User: The target is a WXG100 family type VII secretion target from Nocardia. Where does my minibinder sit on it?

Target: MSDEVGFSPEQLQAGIDRLNSLHTTLVDAASAIDRAHTDLQSTWTGPAATSMNDLWRREFDTLTPLFGQLEDMAAKLAAAKTALQQQDNDNSAAVTETAPAPTPEA

Starting binder: MSLAKELMKVLDKIESTSSRKKFVKELGEYVKEFEKDNPDYEKYAKEFLKLLAKLDAKDEIRKIRSLFKKIL

Folding the sequences together gives this model.
Amino acid sequence: MSDEVGFSPEQLQAGIDRLNSLHTTLVDAASAIDRAHTDLQSTWTGPAATSMNDLWRREFDTLTPLFGQLEDMAAKLAAAKTALQQQDNDNSAAVTETAPAPTPEA
Amino acid sequence: MSLAKELMKVLDKIESTSSRKKFVKELGEYVKEFEKDNPDYEKYAKEFLKLLAKLDAKDEIRKIRSLFKKIL
Repeated sequence: MSDEVGFSPEQLQAGIDRLNSLHTTLVDAASAIDRAHTDLQSTWTGPAATSMNDLWRREFDTLTPLFGQLEDMAAKLAAAKTALQQQDNDNSAAVTETAPAPTPEA
Repeated sequence: MSLAKELMKVLDKIESTSSRKKFVKELGEYVKEFEKDNPDYEKYAKEFLKLLAKLDAKDEIRKIRSLFKKIL
């Protein structure tokens, strides 16, 4: 039963690490697909090739902003972790060091 | 507005772009069409589908949700 903030700093760091790993995996996979697709498109032409290209372009354009949002979330959580450790219940200086990254853009 | 809730929304968007099940199916159909006319490219087609599976990342997303559910 959670009676604290819900995370220890170590649990929070583990989550941050997994978020960064997810981000890297997704970016690397999408980039690898894009390169393979580009290579294929240099030799494959015709209506089927065009349709596949349109589908991939649409998916890639949809995913890329989400990768950015995931990176932003990891940065915000890292800032929150730093604030919690720094705070030790007496200081919430979350604004000073990480203001650019955790600025509420949304 | 908790960061965990904000994170869940981002994960929801990534997972719902996981019309990926549907996306992988549609690309699979194009890959079959491509392979029909281009047997030498079967390796590219298979690698493409393997990389698409990594984009799904469903197991890793589930682990992340589990870690952060306590904050919600």

Reply: It covers a largely hydrophobic, helical surface that includes target L19, I33, L40, M52, W56 and M73, along with charged residues such as R18 and K76. All structures and effects on binding here are computed, not measured.

User: What does Y41L do in the binder's third helix?

Reply: Y41 rests against target L40 and hydrogen-bonds to T43. The variant comes out behind the starting design in the prediction. It cannot be placed reliably on the target, so a need for the tyrosine's ring or hydroxyl is only a guess.

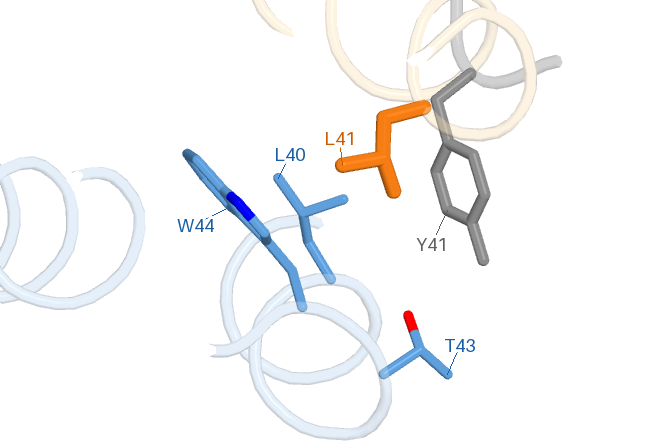
Y41L near target L40, T43 and W44, with the old side chain gray, the new one orange and target residues blue. These views use one predicted model apiece and draw its polar contacts as dashes; the discussion ignores those that don't recur across predictions.

User: And Y44K, one turn along?

Reply: Binder Y44 also leans on target L40. Predicted binding is much stronger with lysine, making this the best design so far. K44 keeps that contact and adds a salt bridge to target D39, the likely source of the gain. Binder E33 and D37 also pick up contacts with target W44.

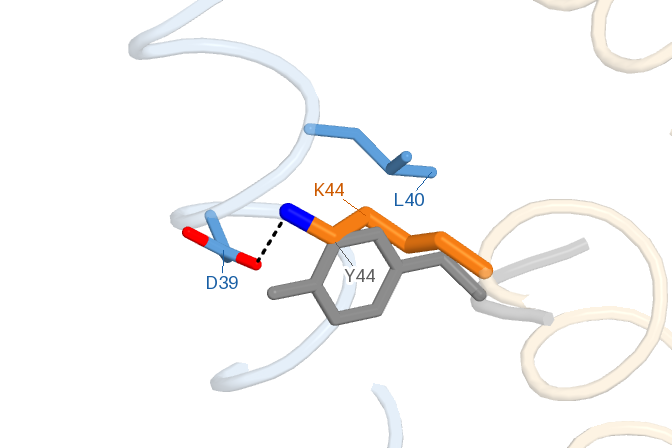
Y44K beside target D39 and L40.

User: With Y44K carried forward, what about L51W?

Reply: L51, in the same helix, touches target A32 and I33. The modelled interaction gets much weaker. Tryptophan additionally reaches target D28 and A29, but binder E33 and D37 lose target W44, and binder Y30 loses target L55. The bulky ring may shift how the binder sits.

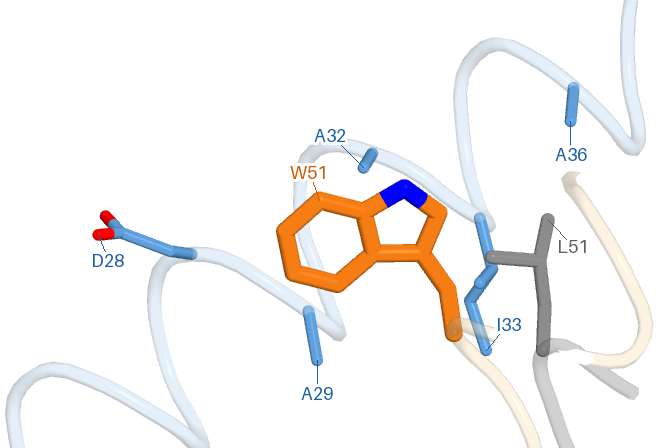
L51W with target D28, A29, A32 and I33.

User: How does L52I fare next door?

Reply: Binder L52 lies against target I33, and the edit is predicted to be damaging. Isoleucine only grazes that residue, perhaps because branching near the backbone puts its bulk in a less useful place.

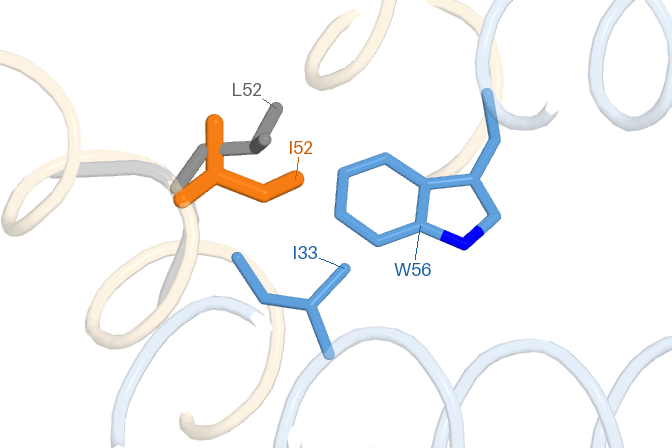
L52I near target I33 and W56.

User: What about E6R in the first helix?

Reply: E6 contacts target M73 and forms a salt bridge with K76. This variant falls behind the best design so far in the prediction. Arginine still touches the methionine, but brings positive charge beside the lysine, which probably repels it.

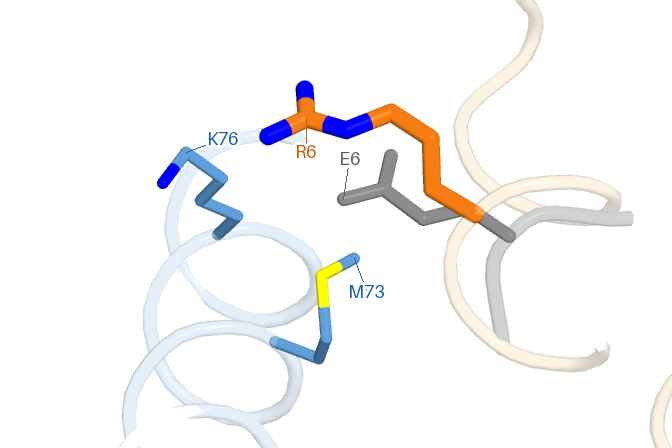
E6R beside target M73 and K76.

User: And its neighbor, L7I?

Reply: L7 nestles against target L19 and M73. Predicted binding is far weaker. Isoleucine keeps both and adds target L77, while binder F68 loses target L19. The altered shape may disturb neighboring packing, though the contacts don't explain so large a drop.

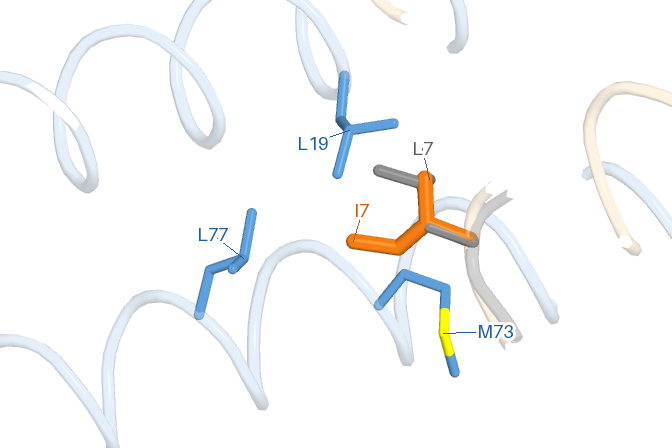
L7I among target L19, M73 and L77.

User: What happens with F34R in the second helix?

Reply: F34 sits against target L40 and W44. The modelled interaction gets weaker. Arginine finds no lasting partner, and binder Y30 loses target M52 and L55, suggesting that the phenyl ring supports a wider hydrophobic patch.

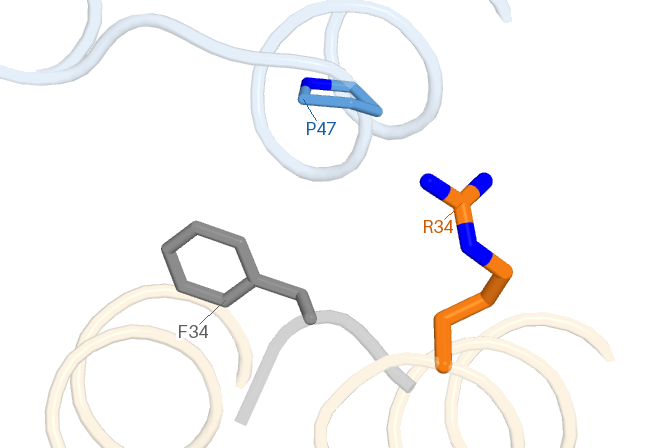
F34R near target P47, with the old binder laid onto the new pose.

User: Back in the third helix, how about L52A?

Reply: This removes the leucine resting on target I33, and comes out behind in the prediction. Alanine hardly reaches that residue. Together with L52I, this suggests the position benefits from leucine's reach and shape.

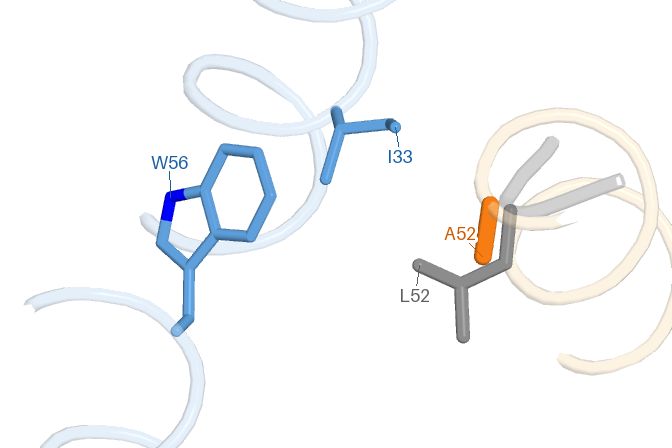
L52A near target I33 and W56.

User: What does L3V do?

Reply: L3, early in the first helix, touches target M73, K76 and L77. The edit is predicted to be highly damaging. Of these, valine keeps only L77, so it is probably too short to cover the patch.

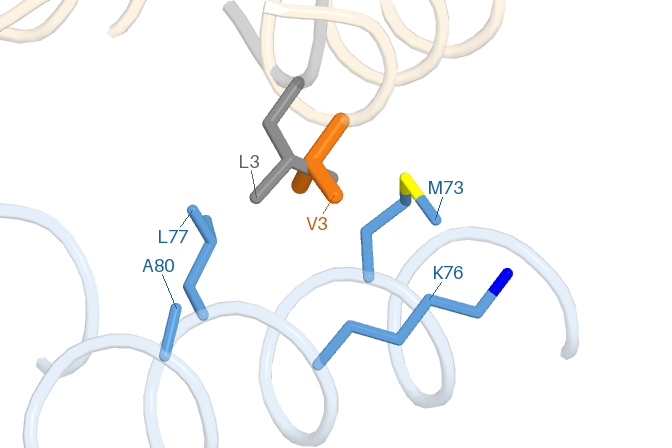
L3V with target M73, K76, L77 and A80.

User: And L51D?

Reply: L51 contacts target A32 and I33. The variant comes out ahead in the prediction, so Y44K+L51D becomes the best design so far. Aspartate keeps only the I33 contact, while binder K54 now meets target T25 and other contacts rearrange. A small polar residue may let the helix settle differently, but it gains no salt bridge to the target, and the cause is uncertain.

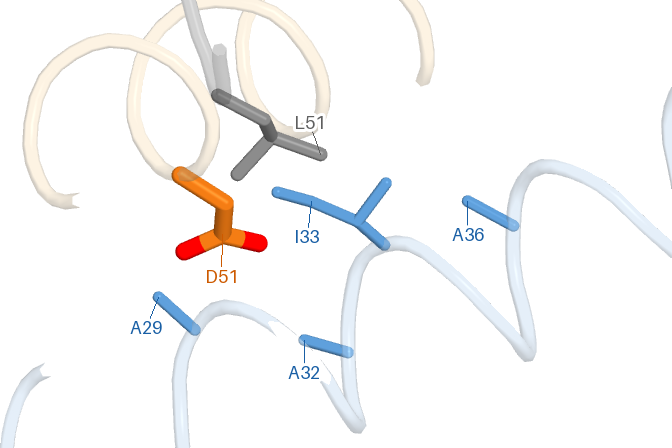
L51D with target A29, A32, I33 and A36.

User: On that background, what about E6Q?

Reply: E6 still touches target M73 and pairs with K76. The edit is predicted to be tolerated, with essentially no change, and is not carried forward. Glutamine keeps the methionine contact and hydrogen-bonds to the lysine. Alongside E6R, this suggests that avoiding repulsion matters more here than having a salt bridge.

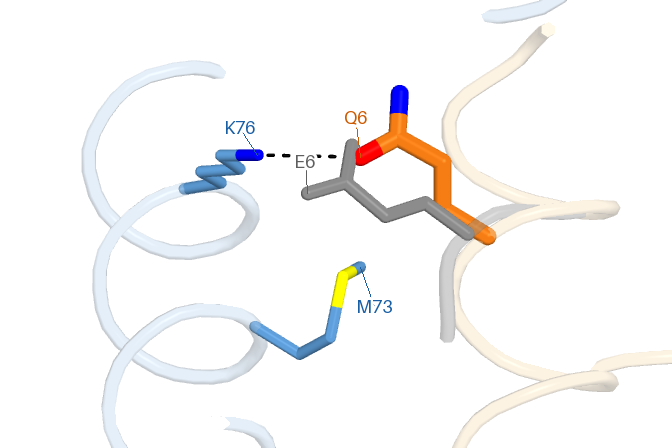
E6Q beside target M73 and K76.

User: How does T17I fare?

Reply: T17, in the loop after the first helix, has no consistent target contact in the best design so far. Predicted binding is weaker with isoleucine, although it reaches target T62, L63 and L66. Those added contacts don't account for the result.

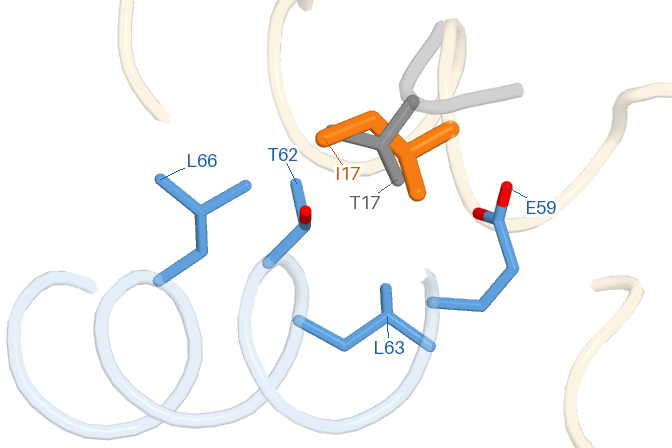
T17I near target E59, T62, L63 and L66.

User: What about E60Q in the fourth helix?

Reply: E60 forms a salt bridge with target R18. This variant comes out far behind in the prediction. Its placement is too uncertain to describe new contacts, but removing the negative charge plausibly costs an important anchor.

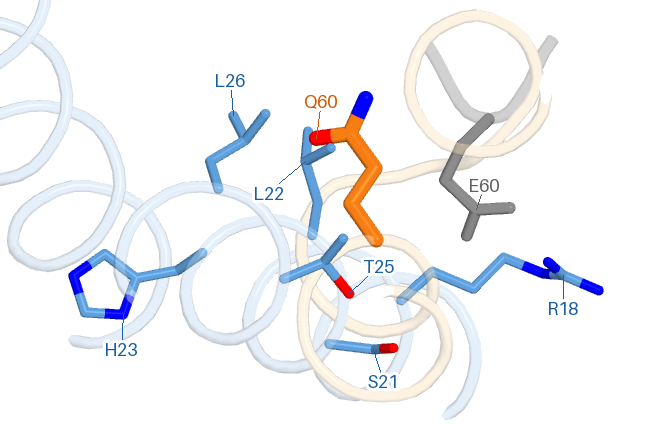
E60Q near target R18, L22 and T25, with the variant laid onto the earlier design's pose.

User: Returning to the loop, what does T17V do?

Reply: It replaces the same threonine, which lacks a stable target partner. The modelled interaction weakens, even though valine touches target T62 and L63. Since valine is about threonine's size, both substitutions may suffer from losing a hydroxyl that suits the loop's shape or its exposure to water.

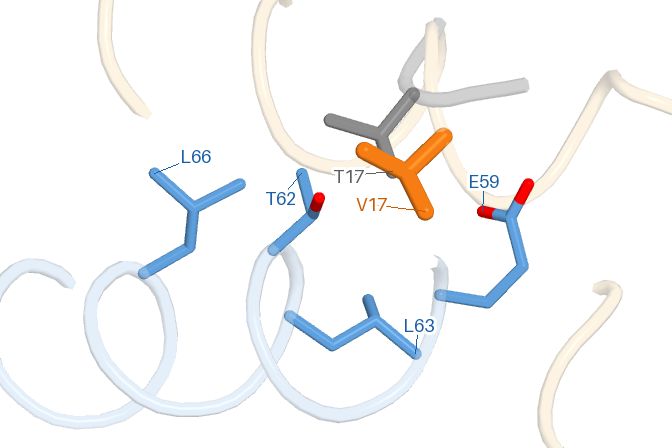
T17V near target E59, T62, L63 and L66.

User: And R20W in the second helix?

Reply: R20 makes a salt bridge with target E59. Predicted binding is much weaker. Tryptophan lies against target L63 instead, and the contacts from binder E33 to target W44 and binder K54 to target T25 disappear. The new hydrophobic contact apparently cannot replace the charge pair.

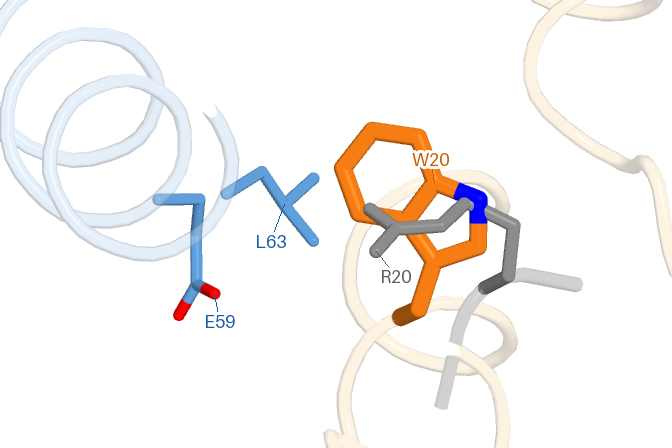
R20W beside target E59 and L63.

User: What happens with F23R?

Reply: F23 presses against target L55, W56 and E59. The edit is predicted to be severely damaging. Arginine still touches target L55 and gains a salt bridge to E59, but loses W56. Aromatic packing is probably worth more here than another charge pair.

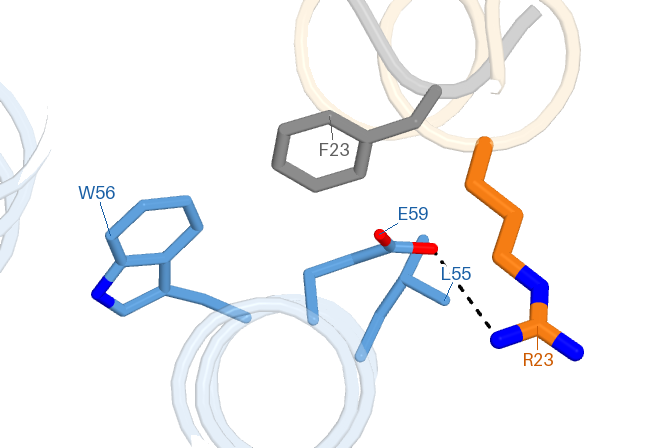
F23R with target L55, W56 and E59.

User: Which design is best overall?

Reply: Y44K+L51D, which comes out far ahead of the start in the prediction and has a confidently modelled interface.

Its sequence: MSLAKELMKVLDKIESTSSRKKFVKELGEYVKEFEKDNPDYEKKAKEFLKDLAKLDAKDEIRKIRSLFKKIL

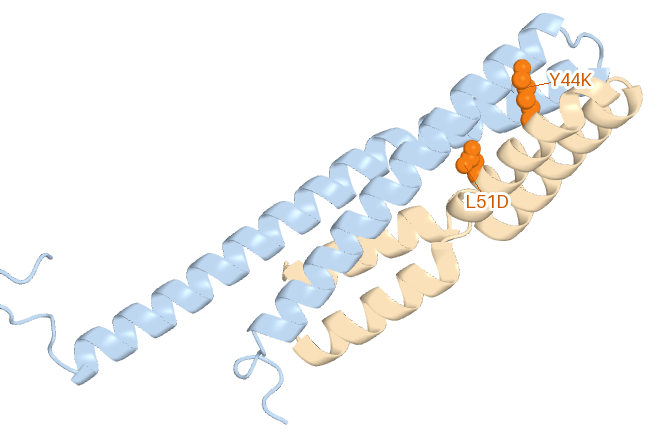
The whole complex, with the target pale blue, the binder pale orange and the Y44K+L51D side chains as orange spheres.

User: So what does this target want from a binder?

Reply: The predictions favor closely fitting hydrophobic side chains across several helices. That means leucine at binder positions 3 and 7, facing the target patch around L19, M73 and L77, and at 52, facing target I33. It also means phenylalanine at 23 against target L55 and W56, and at 34 against target L40 and W44.

Around that core, they favor complementary charges: binder K44 with target D39, binder E60 with target R18, and binder R20 with target E59. Binder position 6 accepts glutamate or glutamine, position 51 does best with aspartate among the residues tried, and loop position 17 prefers threonine to valine or isoleucine.

They disfavor shortening or rebranching those core leucines, swapping the phenylalanines for arginine, replacing binder Y41 with leucine, putting tryptophan at 51, and placing positive charge beside target K76. Extra contacts alone do not ensure stronger predicted binding, since shape and charge appear to matter more.